The binder covers a largely acidic surface on a DUF7716 domain-containing protein from Pseudomonas. Strands, helices and loops all contribute to this patch, where aspartates and glutamates lie among aromatic and aliphatic side chains. The binder is a nanobody (VHH) of 123 residues.

Target sequence: MKYNKTIKLADLIDFLKTQKKTLTYCVYGKGSSDKATLETDCVIDEYSEITDDDEEIFPENITQNNLEFWFTDELLEDVTFNVLKQKKSATNEEILKAIKHYNERDSFMDL

Starting nanobody sequence: DVQLVESGGGLVQPGGSLRLSCAASGFTFSLRGMGWFRQAPGKEREFIGGIGYRGGFTYYAVSVKGRFTISRDNSKNTLYLQMNSLRPEDTAVYYCAASRGRRRLEGFEPAYWGQGTLVTVSS

Computed backbone of the complex, before any changes:
Amino acid sequence: MKYNKTIKLADLIDFLKTQKKTLTYCVYGKGSSDKATLETDCVIDEYSEITDDDEEIFPENITQNNLEFWFTDELLEDVTFNVLKQKKSATNEEILKAIKHYNERDSFMDL
Amino acid sequence: DVQLVESGGGLVQPGGSLRLSCAASGFTFSLRGMGWFRQAPGKEREFIGGIGYRGGFTYYAVSVKGRFTISRDNSKNTLYLQMNSLRPEDTAVYYCAASRGRRRLEGFEPAYWGQGTLVTVSS
């Protein structure tokens, strides 16, 4: 997994299901994450920097392409782990639904 | 003018409860992970737990898990620590800390620290 890489959201979720160690990253995309599907493109990049003036500075590629912040790696990893503890055979649709649930509700989804 | 101001410390009996608050100002609270550390006399400062910038994910050191609960209210720029079933070994100065961004504090140097509030657990 590399920064400034465009992938399908399905492929990101496939990676999350492996529960392998990864670099620290955020996920960005066009428009709201609420509209994303497994076939939607997303971009892996670094966390934003927050300056001493409390200004949030996103990676240049994110800003240049008018992408929006969607998820932190920590959110994605914790939600995926929680889902797989409930149902080892969880589908990518179930995991995406859980990610969106958490992003909206700040709580884990019961399957 | 960043400030993190802890309050709610004091003397409490073993088995008792206390609720600490941390009032934040001078930065965008809702963009930052937050957490609590403590330092007992003669010991190194210890991470005891944190909460993500959104408030839904909490994580705790083994020594406090199940007894302490961290929460936040982004509308009030306030972080909370509910401490239950207090033990003499919980005696320490408790510090509020802010992350450098959205990431969790565990394993990363905080951007800002509070001055601390003393909790004493004794008969």
């Amino acid at each position: 997994m590399k920064y400034n890489k465009t992938i399908k959201l399905a492929d990101l979720i496939d990676f999350l299901k492996t529960q392998k160690k990864t670099l620290t990253y955020c996920v960005y995309g066009k428009g709201s994450s609420d509209k994303a599907t497994l076939e939607t493109d997303c971009v892996i990049d670094e966390y934003s920097e927050i300056t001493d003036d409390d200004e949030e500075i996103f990676p240049e590629n994110i800003t240049q392409n008018n992408l929006e912040f969607w998820f932190t790696d920590e959110l994605l990893e914790d939600v995926t782990f929680n889902v797989l503890k409930q149902k080892k055979s969880a589908t990518n649709e179930e995991i995406l639904k859980a990610i969106k649930h958490y992003n909206e509700r700040d709580s884990f989804m019961d399957l | 003018d960043v400030q993190l101001v802890e309050s709610g410390g004091g003397l409490v009996q073993p088995g008792g409860s206390l609720r600490l608050s941390c009032a934040a100002s001078g930065f965008t609270f809702s963009l930052r992970g937050m957490g609590w550390f403590r330092q007992a006399p003669g010991k190194e400062r210890e991470f005891i737990g944190g909460i993500g910038y959104r408030g839904g994910f909490t994580y705790y050191a083994v020594s406090v898990k199940g007894r302490f609960t961290i929460s936040r209210d982004n509308s009030k720029n306030t972080l909370y620590l509910q401490m239950n079933s207090l033990r003499p070994e919980d005696t320490a100065v408790y510090y509020c800390a802010a992350s450098r961004g959205r990431r969790r504090l565990e394993g990363f140097e905080p951007a800002y620290w509070g001055q601390g509030t003393l909790v004493t657990v004794s008969s």

Numbering runs sequentially along each chain and follows no antibody scheme. All structures and shifts in binding described here are computed, not measured.

At the start, the binder's CDR1 lies against target Ile50, Asp54 and Glu56. CDR2 reaches from target Phe69 and Thr72 to the region around Tyr102 and Asp106, while CDR3 spans target Tyr47, Glu56 and Glu74. Each change is made to the best design so far, called the working design, and is compared with it.

## Design 1: Arg102 to Ile

Changing Arg102 to Ile in CDR3 places the binder below the working design in predicted binding. The arginine rests against target Tyr47, Phe69 and Thr72 and forms a salt bridge with Glu56. Isoleucine cannot supply that charge, which may explain the decline, although the variant cannot be placed reliably on the target. Arg102 stays.

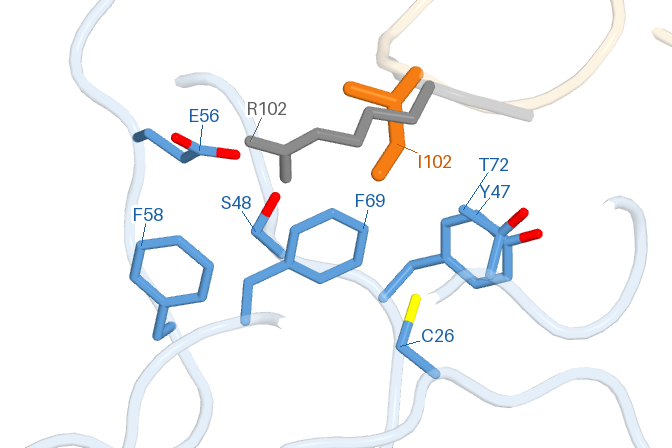
Binder Arg102 to Ile near target Tyr47, Glu56, Phe69 and Thr72, with the old side chain gray, the new one orange and target residues blue. Throughout, dashed lines are the polar contacts of just the one model drawn; the discussion ignores those that don't recur across predictions.

## Design 2: Arg103 to Trp

Arg103 to Trp, also in CDR3, appears to impair modelled binding. The arginine lies against target Tyr47, whereas the tryptophan variant yields no trustworthy arrangement from which to read contacts. A rigid, neutral ring may suit this acidic neighbourhood less well than a flexible cation, and the change is dropped.

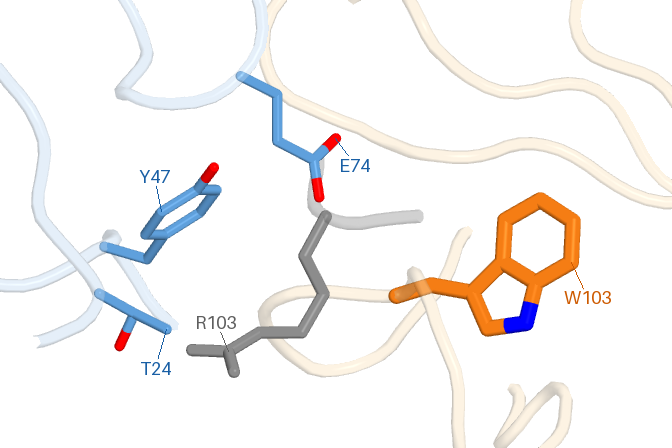
Binder Arg103 to Trp, with target Thr24, Tyr47 and Glu74.

## Design 3: Gly56 to Arg

Evaluation of Gly56 to Arg in CDR2 predicts neither help nor harm to binding. The glycine's backbone hydrogen bond to target Tyr102 gives way to arginine contacts with Tyr102 and Asp106. Binder Arg100 gains a backbone hydrogen bond with target Ile50, but binder Arg102 leaves target Thr72, and binder Arg104 loses its backbone bond to target Glu74. These shifts plausibly cancel, and glycine is kept.

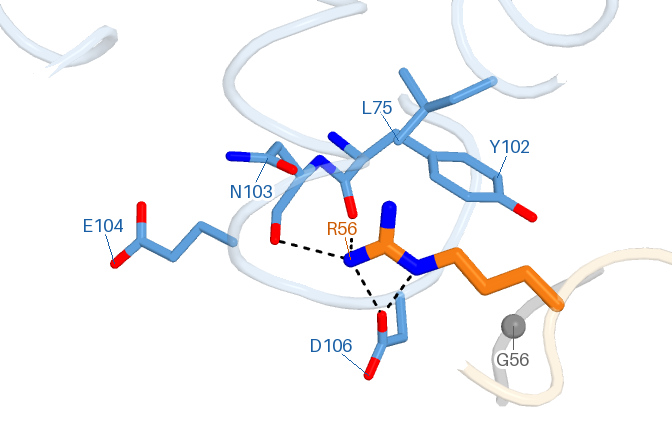
Binder Gly56 to Arg, with target Tyr102, Asn103 and Asp106.

## Design 4: Thr28 to Asn

Introducing Thr28 to Asn in CDR1 is expected to raise binding. Both residues hydrogen-bond through their backbone to target Asp54, but asparagine nestles against it where threonine offers a side-chain hydrogen bond. Binder Arg32 gains a hydrogen bond to the backbone of target Thr51, and binder Arg100 pairs backbone to backbone with target Ile50.

Closer engagement of this strand may outweigh the apparent costs: binder Gly56 loses its bond to target Tyr102, and binder Glu106 approaches the like-charged target Glu74. Asn28 enters the working design.

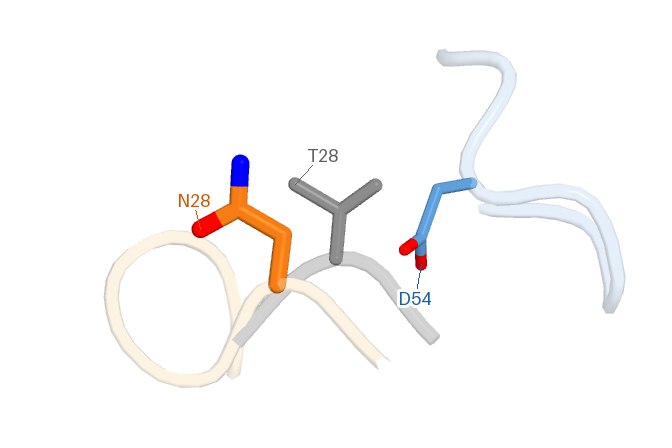
Binder Thr28 to Asn beside target Asp54.

## Design 5: Asn28 to Asp

With Asn28 to Asp, predicted binding sits alongside that of the working design. Aspartate is nearly the same shape as asparagine and preserves both the backbone hydrogen bond and the close fit to target Asp54. Tolerance of a negative charge here suggests that backbone position and shape matter more than the amide. Asn28 remains.

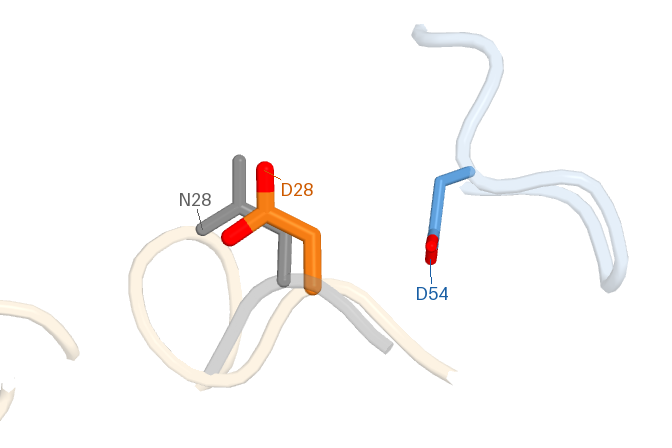
Binder Asn28 to Asp beside target Asp54.

## Design 6: Tyr53 to Leu

The Tyr53 to Leu variant, altered in CDR2, loses predicted affinity. Tyrosine leans on target Thr72, while leucine finds no lasting partner. Binder Arg54 also loses a hydrogen bond and packing with target Asn103, and binder Arg32 loses its bond to target Thr51. A salt bridge gained between binder Arg104 and target Asp78 apparently fails to compensate, so Tyr53 is retained.

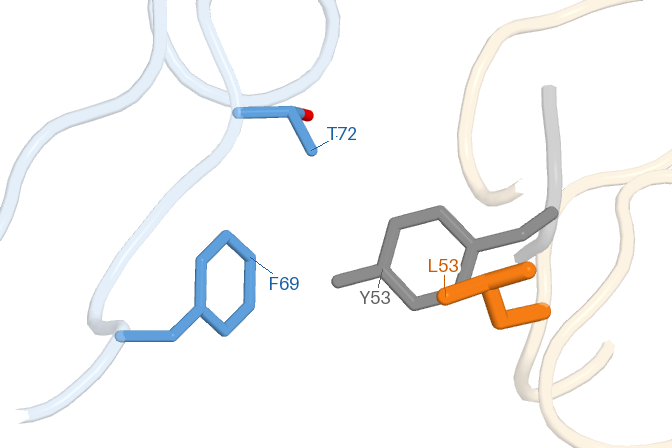
Binder Tyr53 to Leu, with target Phe69 and Thr72.

## Design 7: Gly101 to Ser

The prediction for Gly101 to Ser in CDR3 places it above the working design. Glycine only grazes target Ser48 and Ile50, whereas serine settles against target Tyr47. Binder Leu31 gains contact with target Glu56, and binder Glu106 no longer crowds the negative charge of target Glu74. Serine may fill a small gap while restraining a flexible loop. It is carried forward with Asn28.

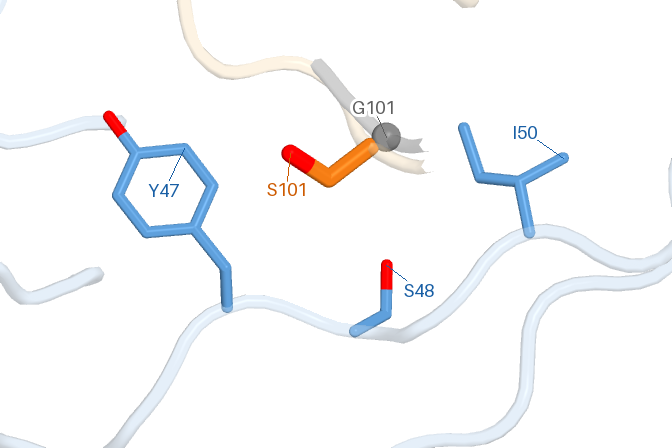
Binder Gly101 to Ser, with target Tyr47, Ser48 and Ile50.

## Design 8: Leu31 to Arg

Leu31 to Arg in CDR1 appears to have little effect on computed binding. Leucine fits against target Ile50, Asp54 and Glu56; arginine keeps the Ile50 contact and forms a salt bridge with Glu56. Binder Arg100 gains a salt bridge with target Asp52, but binder Asn28 loses its packing against target Asp54. Charge pairing seems to replace close fit at no net benefit, and Leu31 stays.

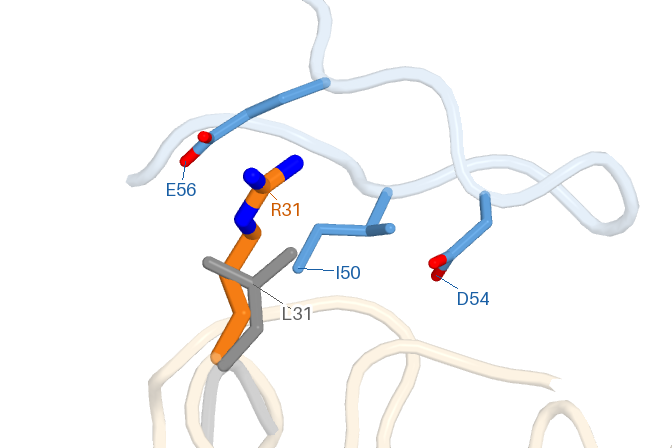
Binder Leu31 to Arg, with target Ile50, Asp54 and Glu56.

## Design 9: Tyr53 to Ser

Introducing Tyr53 to Ser is predicted to leave binding intact. Serine gives up the contact with target Thr72 and makes no stable one of its own, while binder Arg54 gains a backbone hydrogen bond to target Tyr102. The ring therefore seems dispensable here, so its removal alone is unlikely to explain the result with leucine. The working design keeps Tyr53.

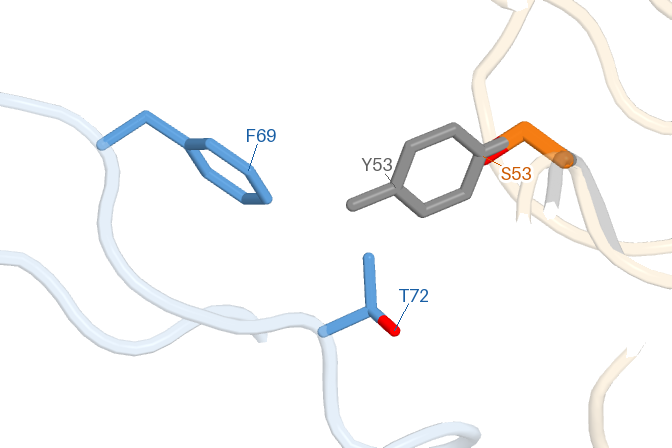
Binder Tyr53 to Ser, with target Phe69 and Thr72.

## Design 10: Arg54 to Tyr

With Arg54 to Tyr in CDR2, the binder is expected to rank level with the working design. Arginine hydrogen-bonds to target Tyr102 and Asn103 and pairs with the charge of Asp106. Tyrosine instead lies against target Glu74, Leu75, Asp78 and Tyr102, hydrogen-bonding to Asp78 and to the backbone of Glu74 and Leu75.

Binder Phe57 also reaches target Glu77, while binder Arg104 loses its salt bridge with target Glu74. The alternative contacts seem to be of similar worth, and Arg54 is kept.

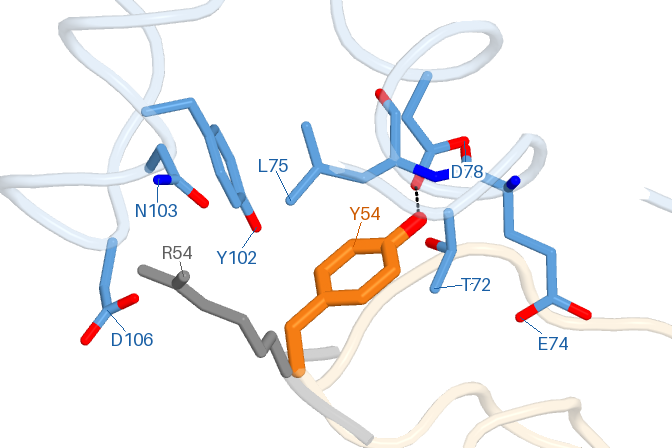
Binder Arg54 to Tyr, with target Glu74, Leu75, Asp78, Tyr102, Asn103 and Asp106.

## Design 11: Phe108 to Asn

The Phe108 to Asn variant, changed in the binder's CDR3, gains predicted affinity. Neither residue touches the target consistently, so the contacts do not explain the result. An effect on the loop's conformation is possible but unproven. Asn108 joins Asn28 and Ser101 in the working design.

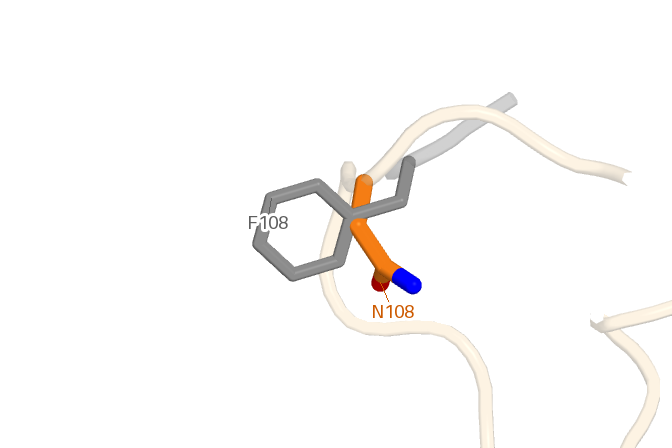
Binder Phe108 to Asn, with no target residue near enough to be drawn.

## Design 12: Ser101 to Gly

Reverting Ser101 to Gly puts computed binding far below that of the working design. The contact with target Tyr47 disappears, leaving glycine merely brushing target Ile50. This agrees with design 7 and strengthens the inference that a small side chain here helps to seat CDR3. Ser101 is retained.

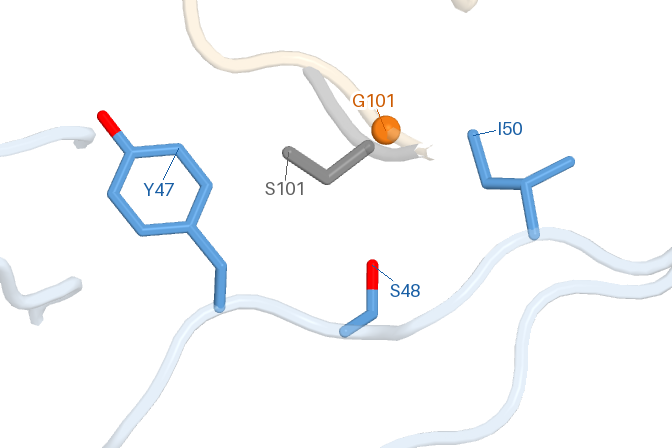
Binder Ser101 to Gly, with target Tyr47, Ser48 and Ile50.

## Design 13: Phe57 to Glu

Phe57 to Glu in CDR2 appears to leave modelled binding about the same. Phenylalanine rests on target Glu74 and Asp78. Glutamate preserves these contacts, adds target Leu75 and hydrogen-bonds to target Tyr102. However, it brings its negative charge close to target Glu74, which loses a salt bridge with binder Arg103. Poorer electrostatics may offset the new contacts, and Phe57 stays.

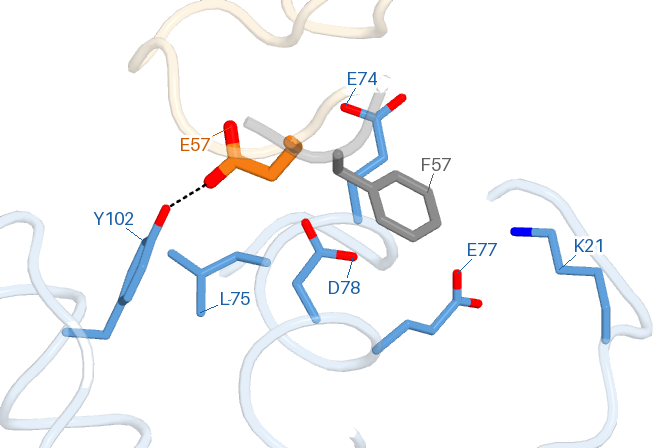
Binder Phe57 to Glu, with target Glu74, Leu75, Asp78 and Tyr102.

## Design 14: Arg102 to Phe

Evaluation of Arg102 to Phe predicts severe harm to binding. The ring keeps the contacts with target Tyr47 and Phe69 and adds Thr72, but the salt bridge to target Glu56 is gone. Although binder Tyr53 and Phe57 gain contacts, CDR1 loosens: Asn28 and Leu31 lose their packing against target Asp54 and Ile50 respectively, and Arg32 its bond to target Thr51.

Since isoleucine also fares worse, hydrophobic contact seems unable to replace the positive charge. Arg102 remains.

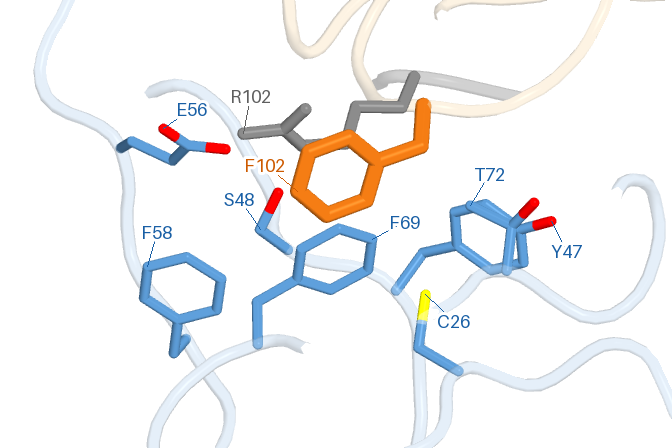
Binder Arg102 to Phe, with target Tyr47, Glu56, Phe69 and Thr72.

## Design 15: Arg54 to Lys

Introducing Arg54 to Lys is expected to preserve binding. Lysine retains the salt bridge with target Asp106 and the hydrogen bond to the backbone of Asn103, exchanging the other Asn103 contacts for one with target Leu75. Together with the tyrosine variant, this suggests that several long side chains with polar tips can serve here. Arg54 is left in place.

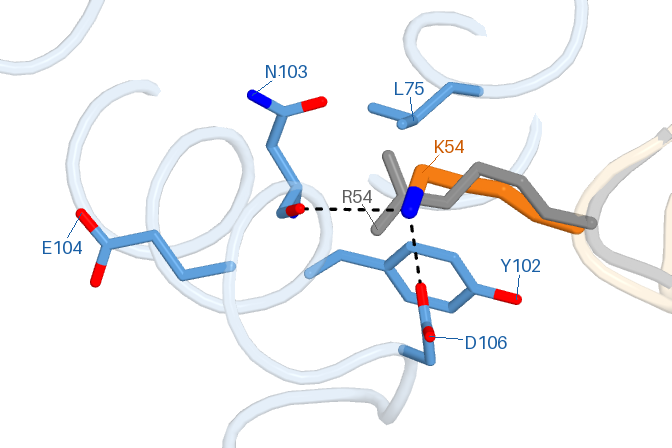
Binder Arg54 to Lys, with target Leu75, Asn103 and Asp106.

## Design 16: Tyr53 to Leu

With Tyr53 to Leu, now in the presence of Ser101 and Asn108, predicted binding falls far below that of the working design. Tyrosine only skims target Phe69 and Thr72, and leucine skims Thr72. The larger differences lie elsewhere: binder Ser101 leaves target Tyr47 and binder Arg103 loses its salt bridge with target Glu74, although binder Arg54 gains packing against target Asp106.

Given that serine is tolerated in design 9, leucine may itself disturb the neighbouring loops. Tyr53 is again retained.

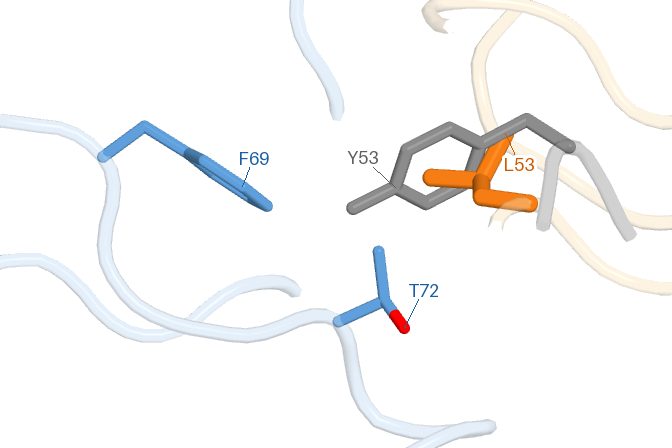
Binder Tyr53 to Leu, with target Phe69 and Thr72.

## Design 17: Arg103 to Leu

The Arg103 to Leu variant loses predicted affinity. In the working design, arginine lies along target Thr24 and Tyr47 and forms salt bridges with Asp73 and Glu74. Leucine touches Thr24, Tyr47 and Glu74 but cannot pair with the acids. Binder Arg54 and Arg104 also lose hydrogen bonds to target Asn103 and Glu74 respectively. As with tryptophan, the missing charge is a likely cause, and Arg103 stays.

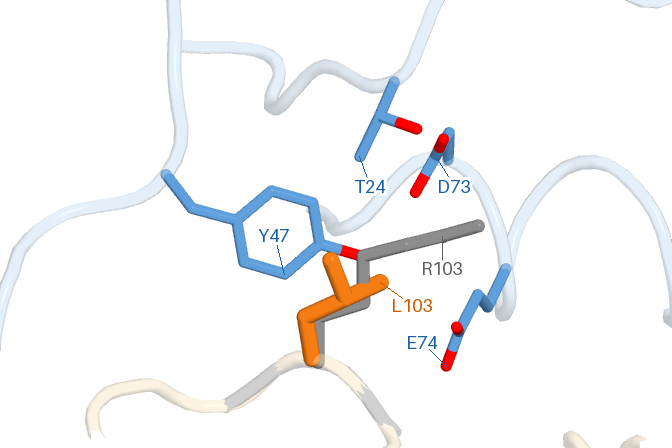
Binder Arg103 to Leu, with target Thr24, Tyr47, Asp73 and Glu74.

## What the predictions favor

The best design overall is design 11, which combines Thr28 to Asn, Gly101 to Ser and Phe108 to Asn. Its predicted binding is far better than that of the starting nanobody, and its interface is modelled with confidence.

Final nanobody sequence: DVQLVESGGGLVQPGGSLRLSCAASGFNFSLRGMGWFRQAPGKEREFIGGIGYRGGFTYYAVSVKGRFTISRDNSKNTLYLQMNSLRPEDTAVYYCAASRSRRRLEGNEPAYWGQGTLVTVSS

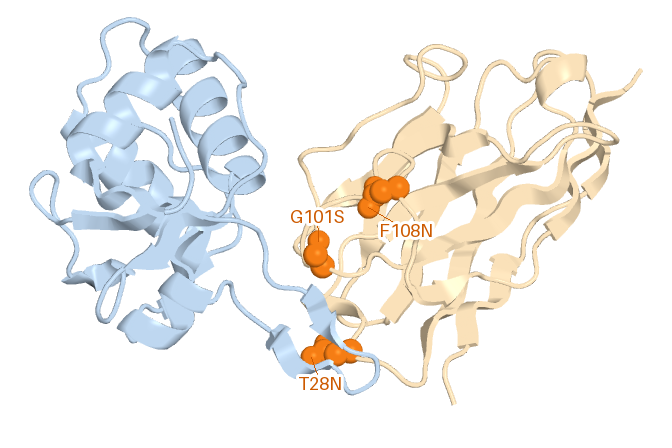
The whole final complex, with the target pale blue, the binder pale orange and the side chains that differ from the start as orange spheres.

The predictions favor a binder whose CDR3 fits around target Tyr47 while reaching the surrounding acids. Binder Arg102 pairs with target Glu56, Arg103 with target Asp73 and Glu74, and the untested Arg104 with target Glu74. Arginine probably suits this surface because it can lie against an aromatic ring and still form a salt bridge. Serine is preferred to glycine at binder position 101, and asparagine to phenylalanine at 108, the latter for reasons the contacts leave open.

In CDR1, asparagine or aspartate is favored at position 28, beside target Asp54. Position 31 accepts leucine or arginine against target Ile50, while binder Arg32, never varied, engages target Thr51 and Asp54. CDR2 is fairly permissive, accepting arginine, lysine or tyrosine at 54, glycine or arginine at 56, phenylalanine or glutamate at 57, and tyrosine or serine at 53.

Extra positive charge at binder position 31 or 56 brings no predicted gain, despite the acidic surface. The choices to avoid in the binder are hydrophobic replacements for Arg102 or Arg103, glycine at 101 and leucine at 53.